# Substitutions in a minibinder against anhydro-N-acetylmuramic acid kinase

Target, anhydro-N-acetylmuramic acid kinase from Bacillota (possibly a single domain): MKIETDRLLLRKHRIEDYERFWGMITDPIAKRFTGGVTSLTYEQRFKLFCEDCSTPYSEDRIEFAVVEKSSMMYIGYCGCRASKELGGYELFYGYCRDSWGKGYGFEAADSAVAFFFEQMGIDRLVAASDKENIATVRILNRLGFKFIEQVNIDRLGVVDKCELHKQEYRRSR

Starting minibinder, 70 residues: MRVKDMTADQVARARRKVARENPEFAAPLNRPTTGKSLEEQKDFLLFVVKVINAQAGITVDDDGVRVELD

Folding the sequences together gives this model.
């Protein structure tokens, strides 16, 4: 399944996305608020990436590759997954640092949230953010997420848990 | 030729051939192998060829993974 926005294409990951994906997940600045850089080698992570590419989307996890239409360049990922840690379907995303500052994070997330509510039968999303991650706080606020509580997640430490209900969601512009 | 039986030179040739024939694997196969043992290089080549075979509906164990060298 594909989602198209003004500037972005959200699609299933392809094996050729790996090189830019690897660059993103090994960038300590890009990974600062998501548990840091991977400890896996390039080849170890590639094996997992290939398995992910061959796995059909399921009710438990959807992860879109986010592509800039003007260049057809992979710029990151956006999706949702069933999360025991947060008690719900968790919205998650991450972007290559060279694509920051263009409003792509919100553009992709807003289109994905609409899809999750309208096409996937999901009526509530959760998210976790570090309060010092200003960009994520702004995206979640613009989407309409509301603070619930502070939680301690093994890989993330102390983060703010927030939620968005379908009936309170309003597609921006 | 079975990947398990290859010399270091044969693995290098096989990686180049597989990368040429399967462009989506070119970046990982064309990365330098500096510091990797022959067994590590074979392990990765086995993995890539098994993925390619699986896309074609073919499943073989490690002993059955082959690459025809030029």
């Amino acid at each position: 399944m594909k989602i198209e926005t003004d500037r972005l294409l959200l699609r299933k990951h392809r094996i050729e996305d790996y090189e830019r994906f690897w660059g993103m997940i090994t960038d300590p600045i890009a990974k600062r608020f998501t548990g840091g850089v991977t400890s896996l080698t390039y080849e170890q992570r590639f094996k997992l990436f290939c398995e992910d590419c061959s796995t059909p989307y399921s009710e438990d996890r959807i992860e879109f590759a986010v592509v800039e239409k003007s260049s057809m360049m992979y710029i990151g990922y956006c999706g949702c997954r069933a999360s025991k840690e947060l008690g719900g379907y968790e919205l998650f995303y991450g972007y290559c640092r060279d694509s920051w500052g263009k409003g792509y994070g919100f553009e992709a997330a807003d289109s994905a949230v609409a899809f999750f509510f309208e096409q996937m039968g999901i009526d509530r999303l959760v998210a976790a953010s570090d309060k010092e991650n200003i960009a994520t706080v702004r995206i979640l606020n613009r989407l309409g997420f509301k603070f619930i509580e502070q939680v301690n997640i093994d890989r993330l430490g102390v983060v703010d848990k927030c939620e968005l209900h379908k009936q309170e969601y309003r597609r921006s512009r | 030729m079975r990947v398990k039986d290859m010399t270091a030179d044969q693995v290098a040739r096989a990686r180049r051939k597989v990368a040429r024939e399967n462009p989506e694997f070119a970046a990982p196969l064309n990365r330098p192998t500096t510091g990797k043992s022959l067994e590590e290089q074979k392990d990765f080549l086995l993995f890539v060829v098994k993925v390619i075979n699986a896309q074609a509906g073919i499943t073989v164990d490690d002993d059955g993974v082959r690459v025809e060298l030029d």

The site was a helical surface of the target, where Ile15, Tyr42, Phe46 and Cys50 lay among the charged Glu16, Glu19, Glu43 and Lys47. The binder met it with Glu24, Phe25, Ala27 and Pro28 from helix 2, Arg31 and Lys36 from the following loop, and Asp43, Phe44 and Phe47 from helix 3.

All structures and effects on binding were computed, not measured. Each variant was built on and compared with the best design so far, called the template.

## 1. K36M

K36M, in the binder's loop, ranked better and became the template. Lys36 had packed against target Glu43 and formed a salt bridge with it; methionine kept only the packing. Binder Arg31 also lost its salt bridge to target Glu19. Neither ion pair appeared essential, although the contacts did not explain the gain.

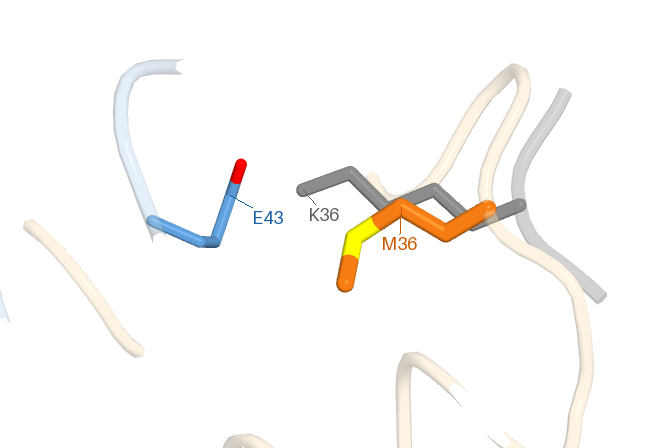
K36M beside target Glu43, with the old side chain in gray, the new one in orange and the target in blue. Dashes in these pictures mark polar contacts in a single prediction; the text counts only contacts that most of the models share.

## 2. F44I

F44I, in helix 3, was predicted to destabilize the complex severely. Phe44 had rested against target Glu43 and Phe46, and with isoleucine the binder could not be placed reliably. A smaller, β-branched side chain probably could not replace the broad face of the ring.

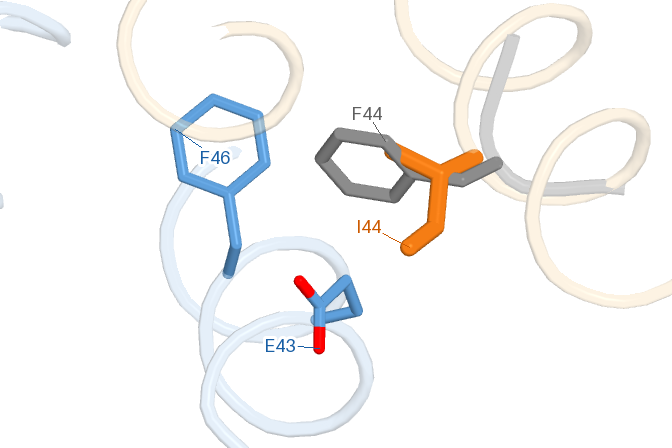
F44I laid onto the template's pose, with target Glu43 and Phe46.

## 3. F44L

Leucine at the same position, F44L, ranked far worse. It still reached target Phe46 but no longer Glu43. Leucine suits a helix well, so the shared problem with isoleucine was probably the loss of the ring's size and shape, and Phe44 stayed.

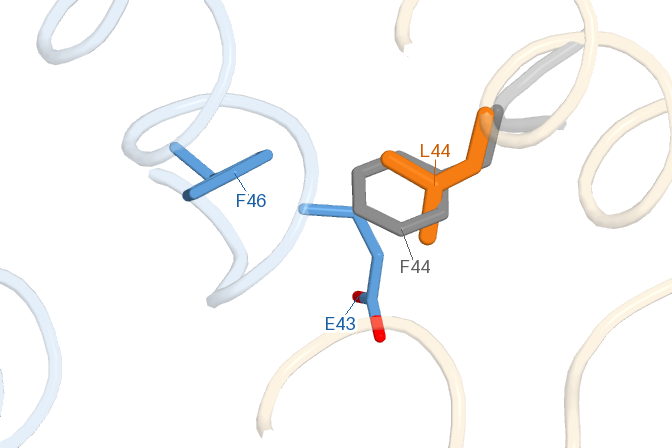
F44L with target Glu43 and Phe46.

## 4. F25Y

With F25Y, in helix 2, predicted affinity was lower. Tyrosine lay against target Ile15 and Phe46 just as phenylalanine had, so no lost contact accounted for the drop. The added hydroxyl may have been costly to bury between nonpolar side chains.

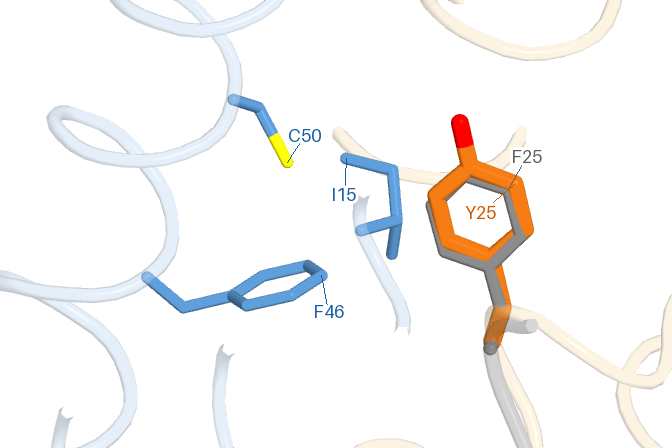
F25Y near target Ile15, Phe46 and Cys50.

## 5. F47D

The modelled interaction became much weaker with F47D, in helix 3. Phe47 had spanned target Phe46, Lys47 and Cys50, whereas aspartate touched only Lys47, and binder Asp43 lost its salt bridge to that lysine. New packing between binder Val51 and target Cys50 did not compensate. A short, charged group seemed a poor cover for this largely nonpolar patch.

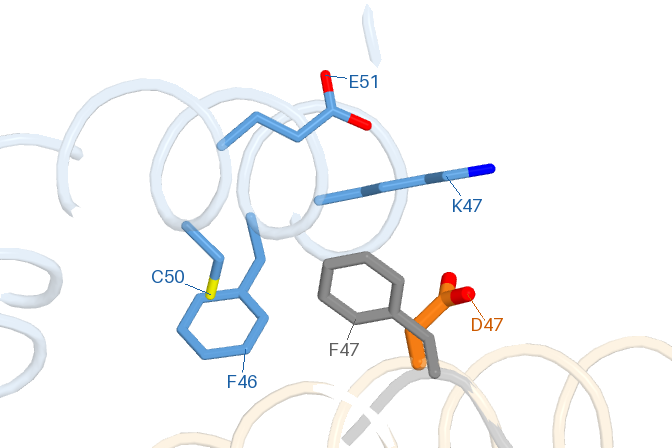
F47D with target Phe46, Lys47, Cys50 and Glu51.

## 6. V51Y

V51Y, a turn further along helix 3, was predicted to boost binding and was carried forward. Valine had only grazed target Ile15 and Cys50. Tyrosine packed against both, reached target Ser54 and formed a hydrogen bond to the Cys50 backbone. The larger side chain apparently filled space that valine had left open.

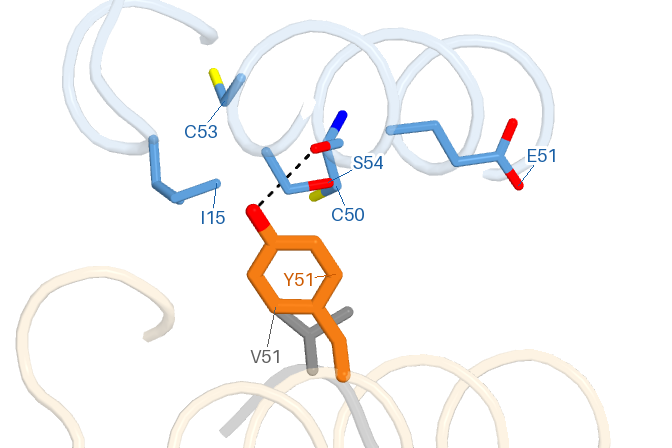
V51Y with target Ile15, Cys50 and Ser54.

## 7. N30K

N30K, in helix 2, left the ranking essentially unchanged and was not kept. Neither asparagine nor lysine made a persistent contact with the target, so the added charge presumably had no partner there.

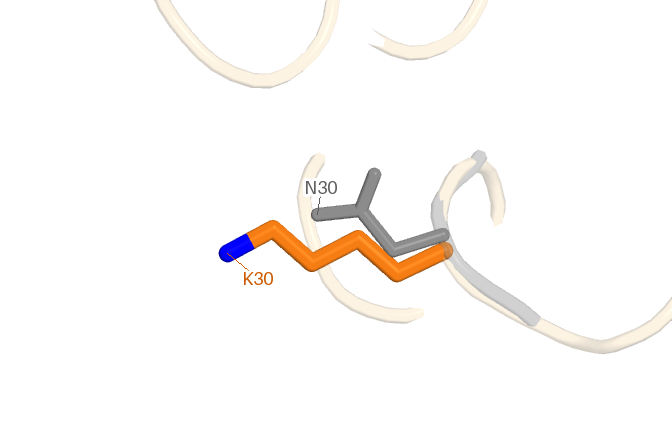
N30K, with no target residue close enough to be drawn.

## 8. Y51R

Y51R was predicted to diminish binding. Arginine retained the packing against target Ile15 and Cys50 and the backbone hydrogen bond, while a hydrogen bond replaced the packing on target Ser54. Binder Phe47 also regained a contact with target Phe46 that was absent in the template. That these were not enough suggested that a rigid ring suited the spot better than a flexible, charged chain.

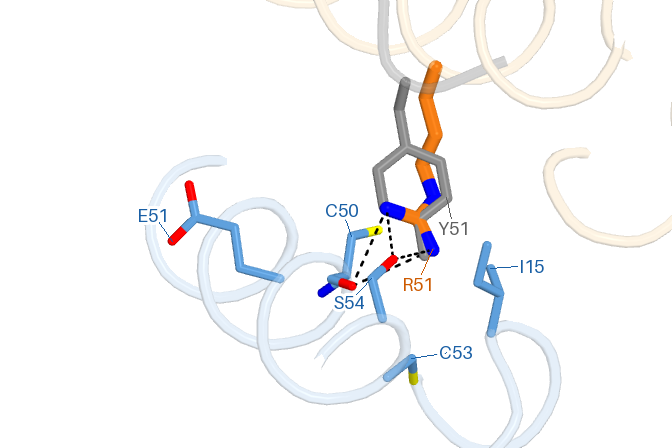
Y51R beside target Ile15, Cys50 and Ser54.

## 9. F47E

Predicted affinity was far lower with F47E. Glutamate stayed against target Lys47 but lost Cys50, and the salt bridge from binder Asp43 disappeared. Binder Tyr51 also lost its hydrogen bond and its contact with target Ser54. A longer acid thus fared badly too, and the Phe47 ring may have helped to seat its neighbours on the helix.

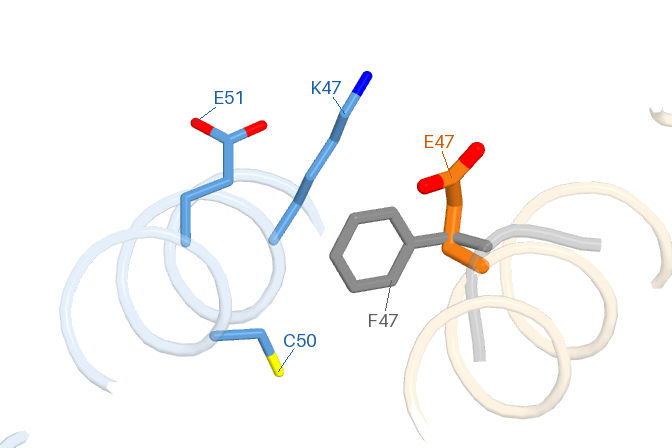
F47E with target Lys47, Cys50 and Glu51.

## 10. P28G and D43T

Combining P28G in helix 2 with D43T in helix 3 gave a variant that ranked far worse. Pro28 had sat against target Tyr42 and Phe46, and Asp43 had paired with target Lys47; without them, the prediction found no dependable binding mode. Glycine removed a nonpolar ring and threonine a charge, but their effects could not be separated.

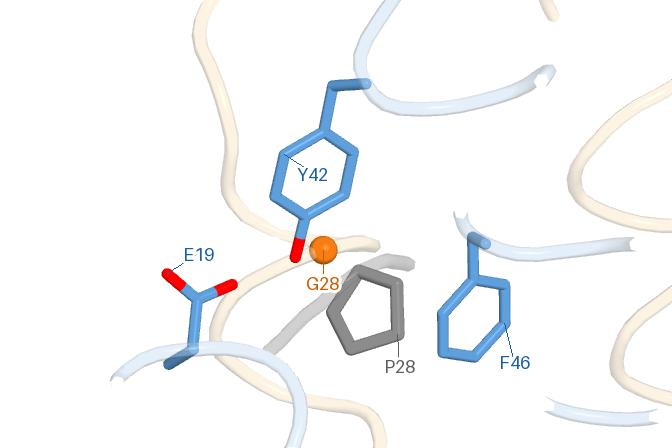
P28G with target Glu19, Tyr42 and Phe46.

## 11. F25L

F25L greatly weakened the modelled interaction. Leucine held on to target Phe46 but lost Ile15, and binder Tyr51 gave up its hydrogen bond and its packing against target Ser54. Binder Phe47 picked up target Phe46 without offsetting the loss. Together with F25Y, this suggested that position 25 needed a ring's reach without a polar tip.

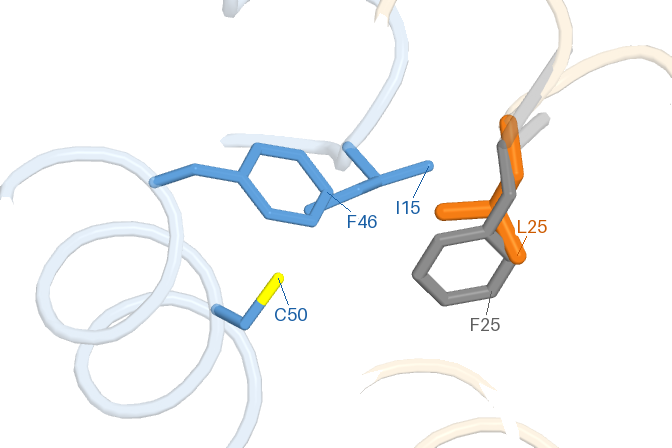
F25L near target Ile15, Phe46 and Cys50.

## 12. A27N and F47D

A27N in helix 2, paired with F47D, was predicted to destabilize the complex strongly. Asn27 touched target Glu19 as alanine had. Asp47 formed a salt bridge with target Lys47 but lost Cys50, while binder Asp43 lost its own bridge and Tyr51 its hydrogen bond. F47D was the likelier cause, given its earlier result alone, and the effect of A27N remained unknown.

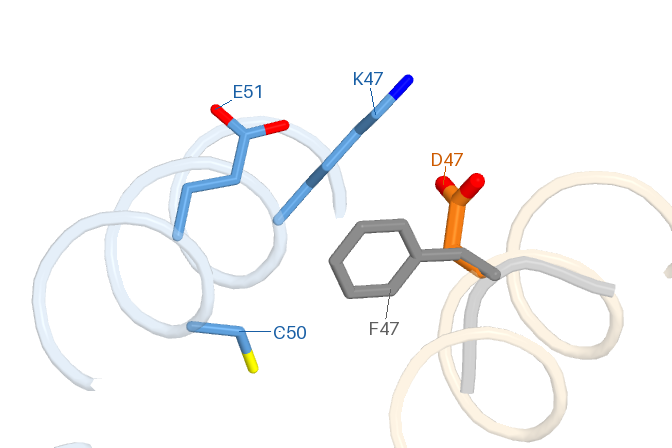
F47D beside target Lys47, Cys50 and Glu51.

## 13. T33V

The loop substitution T33V made no appreciable difference to predicted affinity, and the template kept threonine. Exchanging a hydroxyl for a methyl group preserved the shape of a side chain that did not consistently touch the target in either form.

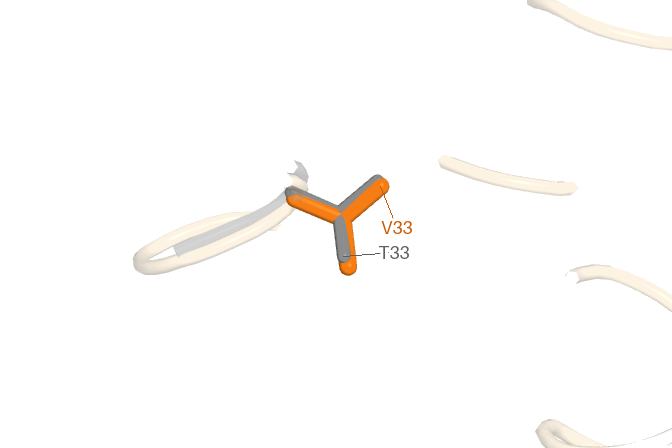
T33V, with no target residue near enough to show.

## 14. T33V and K42L

T33V together with K42L, in helix 3, ranked better, and both entered the template. Neither position engaged the target steadily before or after, so the contacts offered no explanation. Because T33V alone had been neutral, the gain pointed to K42L or to the combination. Leucine might have improved packing within the binder itself.

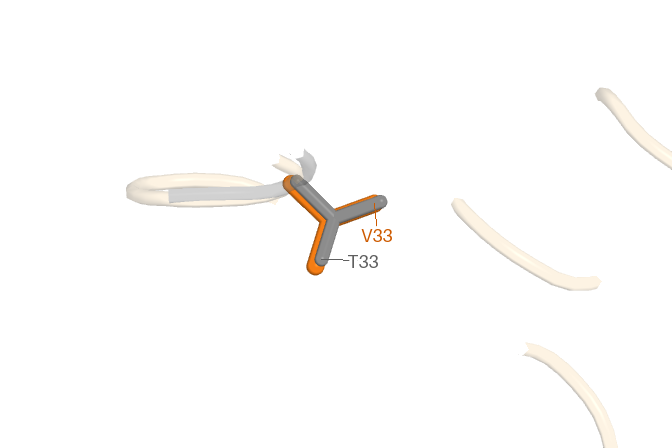
T33V in the double variant, with no target residue close enough to appear.

## 15. P28N

P28N was predicted to diminish binding sharply. Proline had fitted against the rings of target Tyr42 and Phe46, and the asparagine variant had no reliable placement on the target. That aromatic surface probably preferred a compact, nonpolar ring to an amide, though proline's restraint of the backbone may also have mattered.

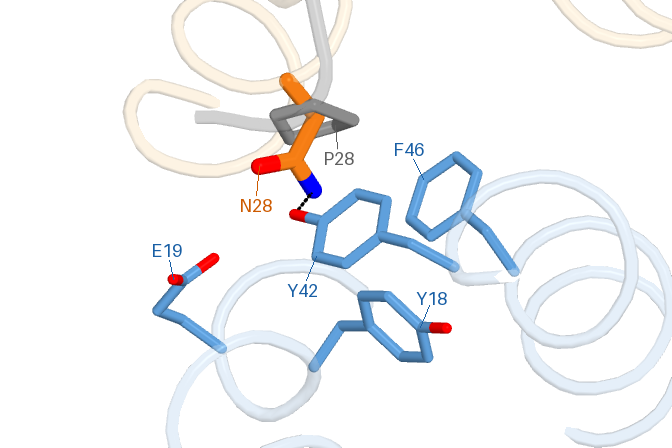
P28N with target Tyr18, Glu19, Tyr42 and Phe46.

## 16. Y51F

Y51F ranked about level with the template, which retained tyrosine. Phenylalanine preserved the packing against target Ile15, Cys50 and Ser54 but could not form the backbone hydrogen bond. The benefit at this position therefore seemed to come mainly from the ring.

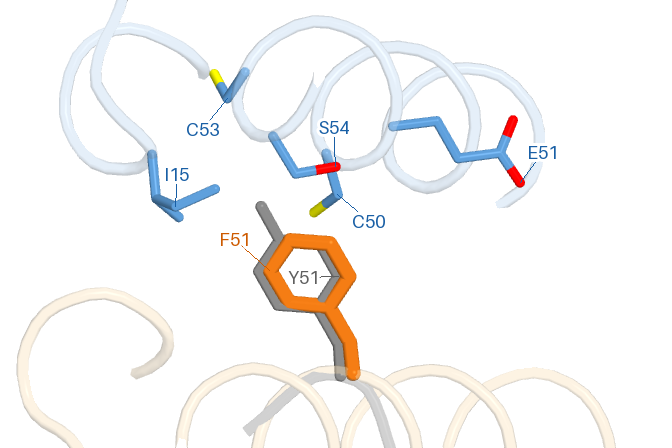
Y51F with target Ile15, Cys50 and Ser54.

## 17. F44S and Y51H

The helix 3 pair F44S and Y51H ranked far worse. In the template, Phe44 had covered target Glu43 and Phe46, and Tyr51 target Ile15, Cys50 and Ser54; the variant's position was too uncertain to assign contacts. Earlier losses at position 44 made serine a plausible cause, but the smaller, more polar histidine ring could have contributed.

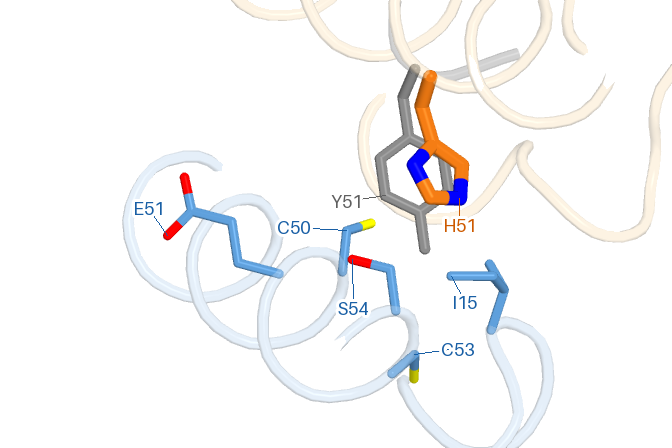
Y51H laid onto the template's pose, with target Ile15, Cys50 and Ser54.

## 18. Y51V

Restoring the starting residue with Y51V lowered predicted affinity. Valine merely brushed target Ile15, and the packing against target Cys50 and Ser54 vanished along with the hydrogen bond. This mirrored V51Y and supported the inference that valine was too short for the position.

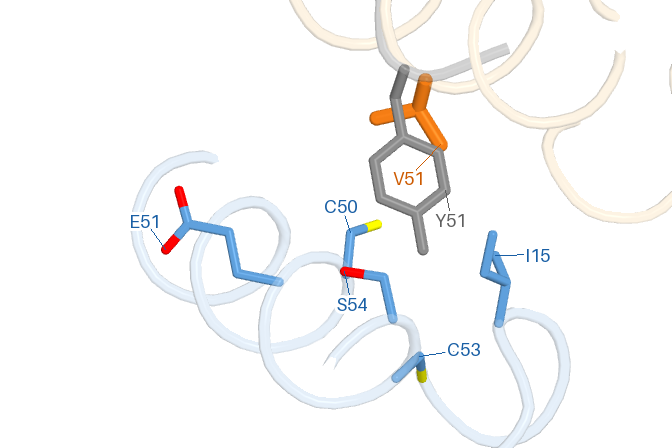
Y51V beside target Ile15, Cys50 and Ser54.

## The final design and what the target favored

The best design was variant 14, which carried T33V, K36M, K42L and V51Y. It ranked far better than the starting design, and its interface was predicted with confidence.

Final sequence: MRVKDMTADQVARARRKVARENPEFAAPLNRPVTGMSLEEQLDFLLFVVKYINAQAGITVDDDGVRVELD

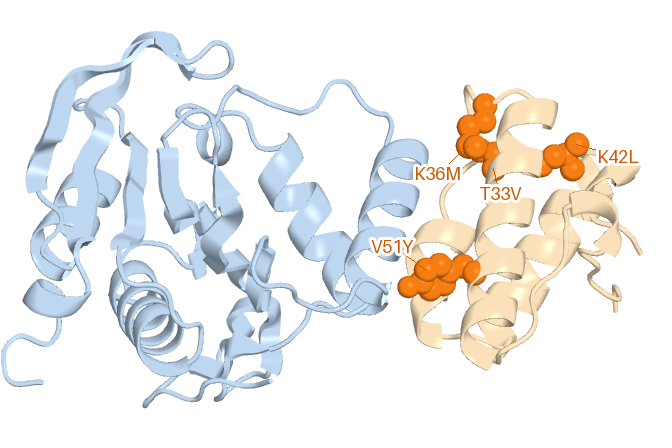
The final complex, with the target in pale blue, the binder in pale orange and side chains that differ from the start as orange spheres.

The predictions favored a binder that covered target Ile15, Tyr42, Phe46 and Cys50 with rings. Phenylalanine was preferred at binder positions 25, 44 and 47, proline at 28, and either tyrosine or phenylalanine at 51. Around this core, methionine was favored over lysine at binder position 36, against target Glu43. Binder Asp43 kept its salt bridge to target Lys47, although its value was never tested alone. Away from the contacts, Leu42 was favored in the company of Val33.

The predictions argued against aliphatic replacements at binder positions 25 and 44, a hydroxyl on the ring at 25, asparagine at 28, and valine or arginine at 51. They also strongly disfavored acids at 47, despite the nearby target Lys47: in these models, a new polar contact did not make up for a lost aromatic ring.